User: The target is an rRNA methylase from Chloroflexota.

Target sequence: MITSTANPRIKEIRKLRERKERQATGLFYIEGLRIVGEAVQQGARIETLISAPELLISDFGQKLVQNHLEKGGQVLEVSEQVFQSFSLKEGPQGIAAILTQKWTRLADVTAQPGDCWVVLDSVADPGNLGTILRTSDSTGCRGVILLDQSTDPYDPSCIRASMGALFSQKLVKASFDEFLQWKKSSGIGVVGTSDKAEQDYHTYEYPRNLAILMGSERQGLQPRHLELCDAVVRIPMVGISDSLNLAVATAVVLYEVFNQKQEVA

Starting nanobody, numbered sequentially along the chain: QVQLVESGGGLVQAGGSLRLSCAASGITFSNYKMGWYRQAPGKERELVAGIFWTTGLTYYADSVKGRFTISRDNAKNTVYLQMNSLKPEDTAVYYCAARELGSGPVYYWGQGTQVTVSS

Here is the predicted structure of the unmutated complex.
Amino acid sequence: MITSTANPRIKEIRKLRERKERQATGLFYIEGLRIVGEAVQQGARIETLISAPELLISDFGQKLVQNHLEKGGQVLEVSEQVFQSFSLKEGPQGIAAILTQKWTRLADVTAQPGDCWVVLDSVADPGNLGTILRTSDSTGCRGVILLDQSTDPYDPSCIRASMGALFSQKLVKASFDEFLQWKKSSGIGVVGTSDKAEQDYHTYEYPRNLAILMGSERQGLQPRHLELCDAVVRIPMVGISDSLNLAVATAVVLYEVFNQKQEVA
Amino acid sequence: QVQLVESGGGLVQAGGSLRLSCAASGITFSNYKMGWYRQAPGKERELVAGIFWTTGLTYYADSVKGRFTISRDNAKNTVYLQMNSLKPEDTAVYYCAARELGSGPVYYWGQGTQVTVSS
Repeated sequence: MITSTANPRIKEIRKLRERKERQATGLFYIEGLRIVGEAVQQGARIETLISAPELLISDFGQKLVQNHLEKGGQVLEVSEQVFQSFSLKEGPQGIAAILTQKWTRLADVTAQPGDCWVVLDSVADPGNLGTILRTSDSTGCRGVILLDQSTDPYDPSCIRASMGALFSQKLVKASFDEFLQWKKSSGIGVVGTSDKAEQDYHTYEYPRNLAILMGSERQGLQPRHLELCDAVVRIPMVGISDSLNLAVATAVVLYEVFNQKQEVA
Repeated sequence: QVQLVESGGGLVQAGGSLRLSCAASGITFSNYKMGWYRQAPGKERELVAGIFWTTGLTYYADSVKGRFTISRDNAKNTVYLQMNSLKPEDTAVYYCAARELGSGPVYYWGQGTQVTVSS
């Protein structure tokens, strides 16, 4: 049992709050009974399971630790005070895990009938990204393709907002040129959103193989994004607000796509 | 057979204006996105302006925004590029392109028209 907050292993766990450390190691941190249980259920690769026996009173959590040990997995046992030193939660439950990041290369994606993807460029807020992942999962999309510089989906705020959808969705990083080539070879239809468009999002007939392209929170779609688009739709608004939150706008469009697929099926 | 024919290029002094035209035959534009692209010597072809034919939504490269205007004439099956406040940096061969929308987009290119802007 580790009882010192100065232990090098504990310092390494705390560093995973930083994007630089996550990129250098390819690791990330999750905390809590629900998300650790979901990671196990989805078959995610757990590098190290962390347990504080003084805090971990749940039978479910104790079984997670025992099952991981029985499979020869690594368990790091820490005191309550050590756990509190790296915990991201008020009232921690005494269970956390270090996992290996999972990234899908765009070149490895084989087009499938009925594909739906969310494509994002320069998303800044990890909460928006997590919410988009959750909605992407709820509407049956395959995953999210991140173009250029975006916030890290393995940021703790994104993980929390995704509510476990991080484990079910394919995460893709791609350059602009890689995406363009993949669009050509796959034949996927690309639909963007803009308040300047005349086409109503609700009446547009979405293609069977689809990517929804959303612009950044600050700038929306830029000319380079419009070059990718086969169509651009708008979400009509009647109030005094001139824009929707990025995650909300994405959800509105994704549920229209979902509804149209239900009607055809 | 699809053909795109550009016209209106030439030599102009900096600060001047030119209007390029692209007449299309062999296509119905309703399923197309039209655009103007340019290529300066030793550089790659780049977007200048684009227009979604059916909706009329336009977009521009940052370098030409506010100076150039893309437009269309449905009756003449023609796309225009009005170029105002021309700079020497605008010197290039200008190409009209038609891109069929949907799965597996097909591109058609014109032969190009030279625009030269003298200082």

Every structure and effect discussed here is computed, not measured. What does G102A in the nanobody's CDR3 do?

Reply: Predicted binding is much weaker, so the starting design stays. Gly102 only grazes the target's Lys183 and Asp230, yet the alanine variant cannot be placed reliably on the target. Such faint contacts don't explain the loss.

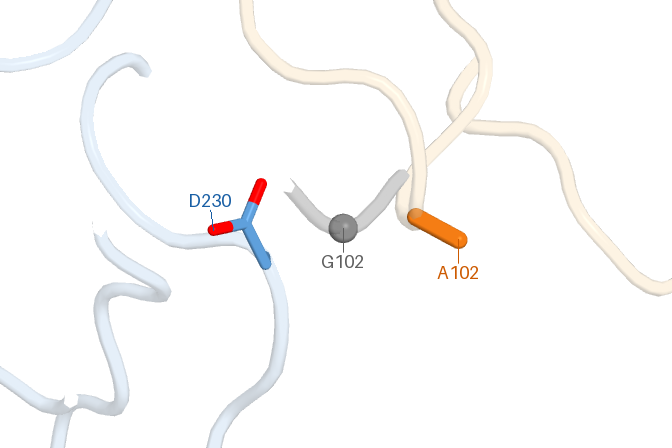
G102A, laid onto the earlier pose beside Asp230, with the old side chain gray, the new one orange and target residues blue. In every panel, a dashed line is a polar contact in that particular model; the text follows the consensus of the predictions, so the two can differ.

User: What about Y59N, R99D and G102N together?

Reply: They are predicted to diminish binding sharply and are dropped. No dependable pose emerges. In CDR2, Tyr59 normally lies against the target's Pro223, Leu226 and Glu227, hydrogen-bonding to the last. In CDR3, Arg99 forms a salt bridge with the target's Asp230, which an aspartate could repel. No single substitution can be blamed from this variant.

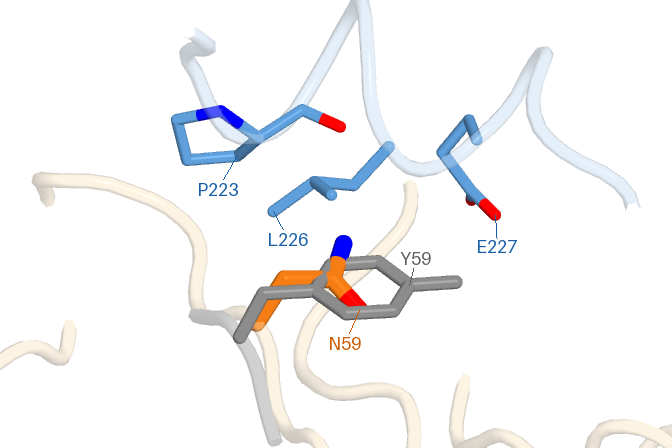
Y59N, laid onto the earlier pose, with Pro223, Leu226 and Glu227.

User: And T55N, L57F and T58S, all in CDR2?

Reply: Predicted binding is improved, and this becomes the working design. Leu57 touched the target's Lys196 and Val232; the larger Phe57 also reaches Ser194, Ala197 and Leu226. Nearby, the binder's Phe52 gains contact with Asp230 and Ala231. Asn55 only brushes the target, and position 58 makes no lasting contact. Better filling by the ring is plausible, but the three share the credit.

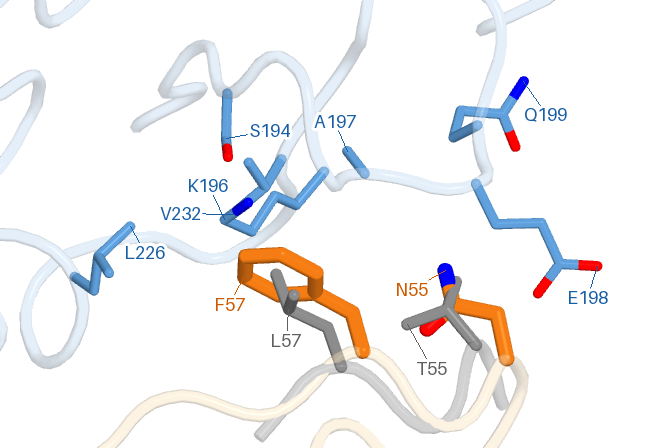
L57F and T55N with Ser194, Lys196, Ala197, Glu198, Gln199, Leu226 and Val232.

User: How do W53G, G102N and G104P fare?

Reply: Predicted binding is essentially unchanged, and they are not kept. Position 53 in CDR2 has no stable target contact either way. In CDR3, Asn102 preserves the backbone hydrogen bond that Gly102 now makes to the target's Asp230, while Pro104 gives up only glancing contacts with Lys183 and Lys184.

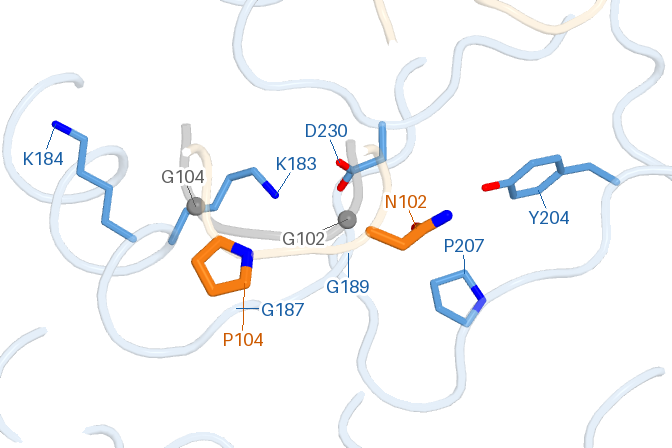
G102N and G104P with target residues including Lys183, Lys184 and Asp230.

User: What happens with Y59L?

Reply: Predicted binding is weaker, so Tyr59 stays. Leucine touches the same three target residues but cannot hydrogen-bond to Glu227. The binder's Lys33 and Tyr107 form new interactions with that glutamate, apparently without making up for the lost ring and hydroxyl.

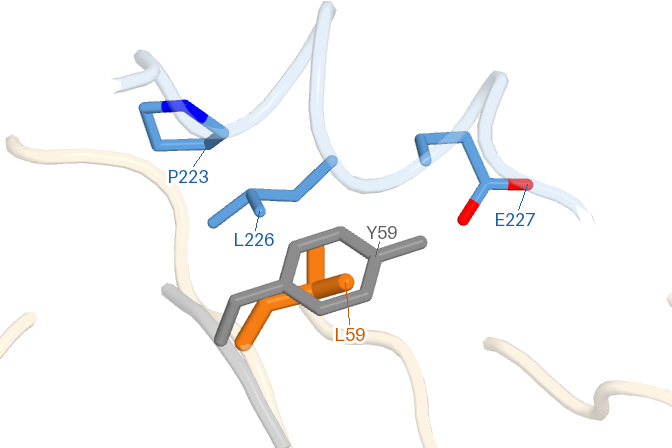
Y59L with Pro223, Leu226 and Glu227.

User: And T28I, in CDR1?

Reply: It leaves predicted binding about the same and is set aside. Neither threonine nor isoleucine engages the target consistently here.

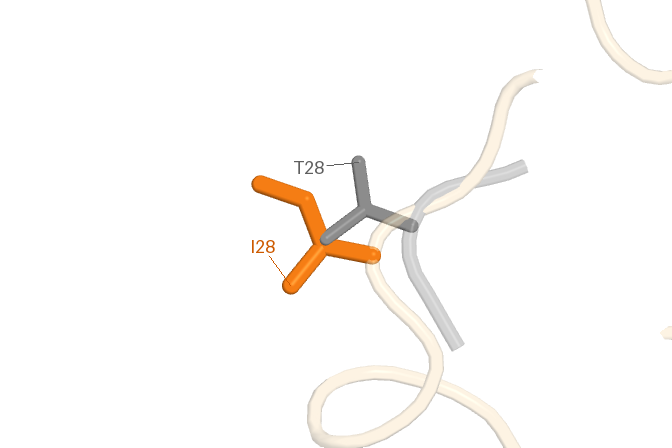
T28I, with no target residue close enough to draw.

User: What does F52L do?

Reply: Predicted binding is greatly reduced, so Phe52 remains. Its ring covers the target's Cys229, Asp230, Ala231 and Val232, whereas the leucine variant has no trustworthy pose. Hydrophobicity alone seems insufficient; the broad, flat shape probably matters.

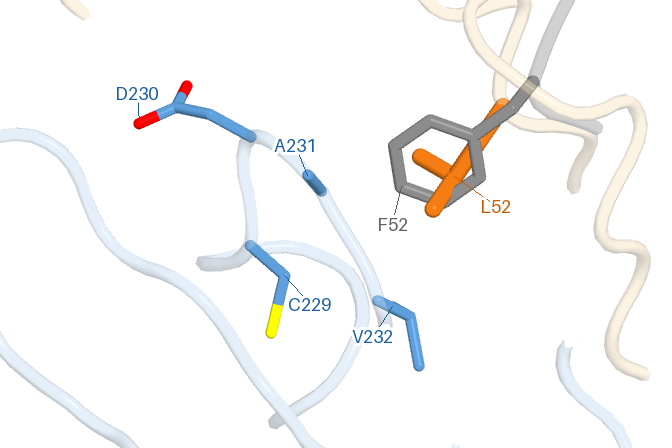
F52L with Cys229, Asp230, Ala231 and Val232.

User: How about Y59N by itself?

Reply: Predicted binding is far weaker, and the variant is discarded. No convincing complex forms. Asparagine is polar, but probably too short to replace tyrosine's packing against the target's Pro223 and Leu226 or its bond to Glu227. This substitution could by itself account for the earlier triple variant's loss.

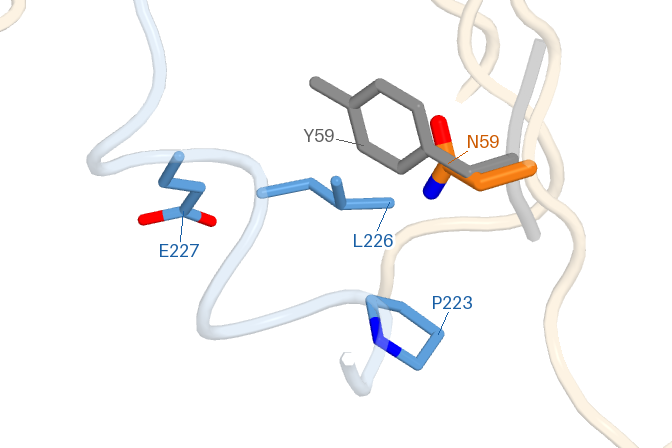
Y59N with Pro223, Leu226 and Glu227.

User: And F57V?

Reply: It is predicted to diminish binding severely, so Phe57 stays. The ring spans the target's surface from Lys196 and Ala197 to Leu226 and Val232; with valine, the pose is uncertain. Leucine supported a pose in the starting design, so short, branched valine likely lacks the reach.

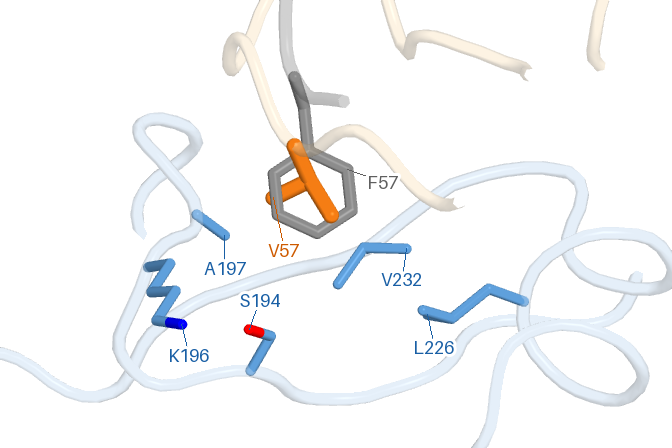
F57V with Ser194, Lys196, Ala197, Leu226 and Val232.

User: What about F52Y?

Reply: Predicted binding is much reduced, and phenylalanine is retained. Tyr52 still rests on the target's Asp230, Ala231 and Val232 and adds hydrogen bonds to the backbone of Leu226 and Cys229, while the binder's Phe57 loses touch with Ser194. The contacts don't readily explain so large a drop. Perhaps the hydroxyl is costly to bury or crowds a snug site.

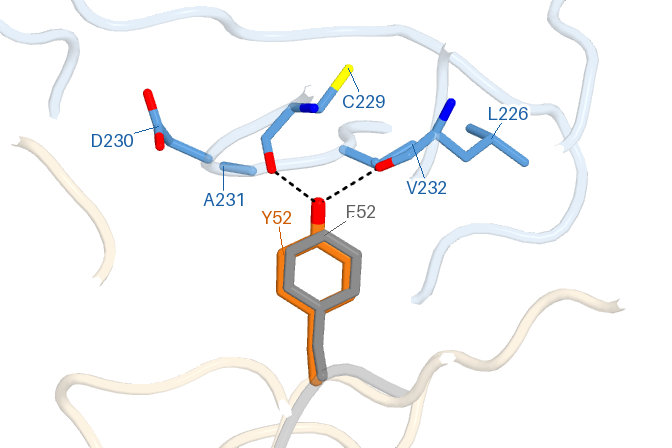
F52Y with Leu226, Cys229, Asp230, Ala231 and Val232.

User: What does G102L do?

Reply: Predicted binding is stronger, and Leu102 joins the working design. It keeps the backbone hydrogen bond to the target's Asp230 and adds packing against that residue and Pro207. Leucine may reach a nonpolar surface that alanine cannot, though alanine was tried in the starting design and its steep loss remains unexplained.

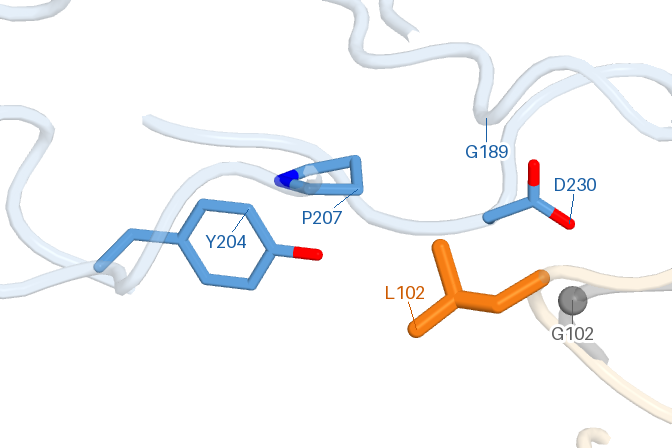
G102L with Gly189, Tyr204, Pro207 and Asp230.

User: And T28I on this background?

Reply: Again, predicted binding is effectively unchanged. Position 28 still has no persistent target contact, and threonine stays.

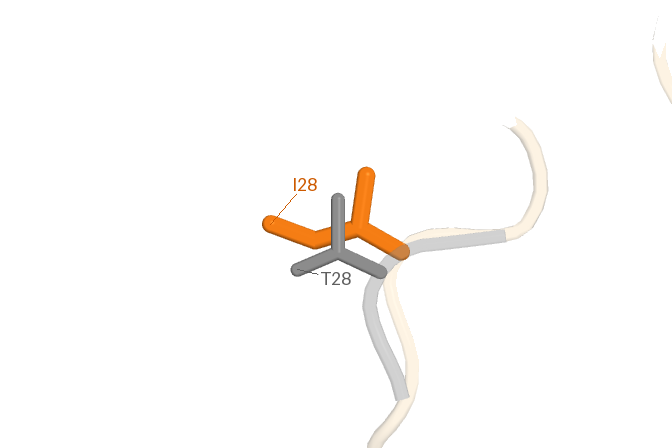
T28I, with no target residue within drawing range.

User: How does N55K fare?

Reply: Predicted binding is reduced, so Asn55 is kept. Asparagine now rests against the target's Glu198. Lysine touches both Glu198 and Gln199 but forms no salt bridge, despite the complementary charge. The contacts offer no clear cause for the decline.

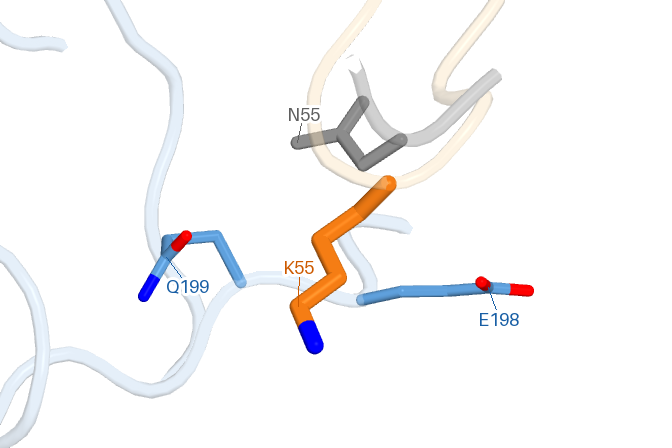
N55K with Glu198 and Gln199.

User: What about P105L, in CDR3?

Reply: This substitution is predicted to boost binding and enters the working design. Pro105 touched only the target's Lys184, while leucine nestles against Leu180, Lys183, Lys184 and Leu228. Two leucines and the lysines' hydrocarbon stems plausibly make a good nonpolar seat. The binder's Ser103 also gains a backbone hydrogen bond to Lys183, and Tyr107 bonds to Glu227, although Arg99 loses a bond to the Cys229 backbone.

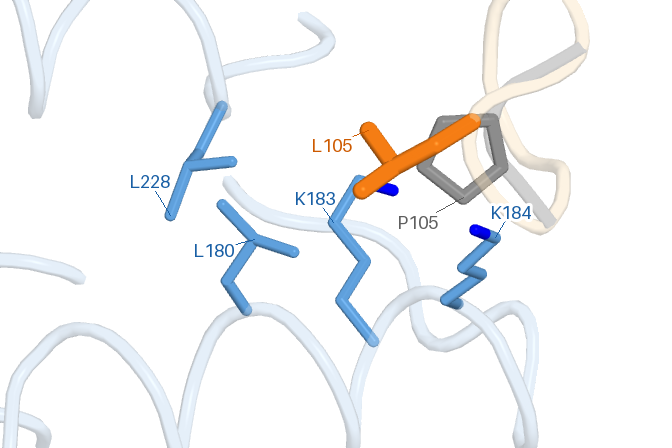
P105L with Leu180, Lys183, Lys184 and Leu228.

User: And G104K?

Reply: Predicted binding is about the same, so Gly104 remains. Glycine skims the target's Lys183, Lys184 and Gly187, while lysine lies along Lys184, Ser185 and Ser186. Extra contact with this polar surface apparently adds little.

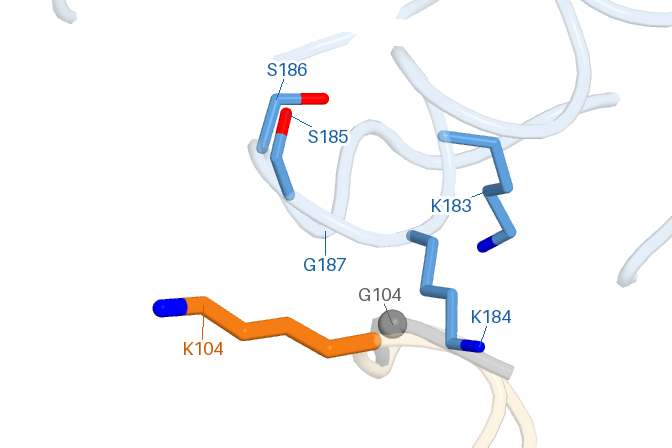
G104K with Lys183, Lys184, Ser185, Ser186 and Gly187.

User: Which design is best overall, and what does this target want?

Reply: The best carries T55N, L57F, T58S, G102L and P105L. Its predicted binding is much stronger than the starting design's, and its interface is modelled with confidence.

Final sequence: QVQLVESGGGLVQAGGSLRLSCAASGITFSNYKMGWYRQAPGKERELVAGIFWTNGFSYYADSVKGRFTISRDNAKNTVYLQMNSLKPEDTAVYYCAARELLSGLVYYWGQGTQVTVSS

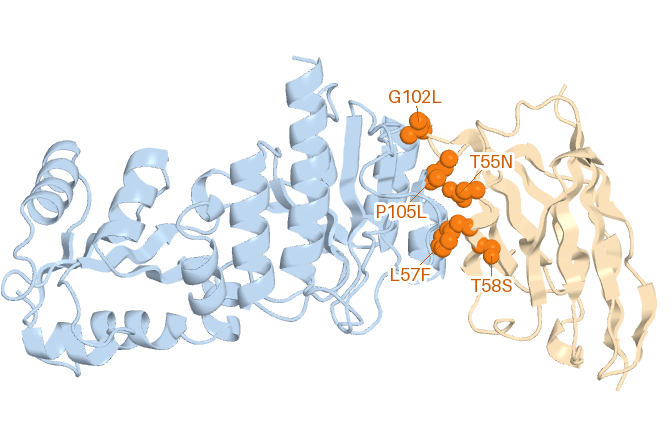
The final complex, with the target pale blue, the binder pale orange and side chains that differ from the start as orange spheres.

The predictions favor three aromatic residues in CDR2: Phe52 over the target's Cys229 to Val232, Phe57 against Lys196, Ala197 and Val232, and Tyr59 packing on Leu226 while bonding to Glu227. In CDR3, they favor leucines at 102, reaching the target's Pro207, and at 105, reaching Leu180 and Leu228.

Polar partners surround the target's acidic residues. The binder's Tyr37 and Tyr107 hydrogen-bond to Glu227, Lys33 bonds to the backbone there, and Arg99 pairs with Asp230. None was substituted alone, so their importance is inferred from contacts.

The predictions argue against smaller side chains at 52, 57 and 59, a hydroxyl at 52, lysine at 55 and, at least in the starting design, alanine at 102. The substitutions tried at 28 and 104 offer little, and added hydrogen bonds or contacts do not by themselves ensure stronger predicted binding.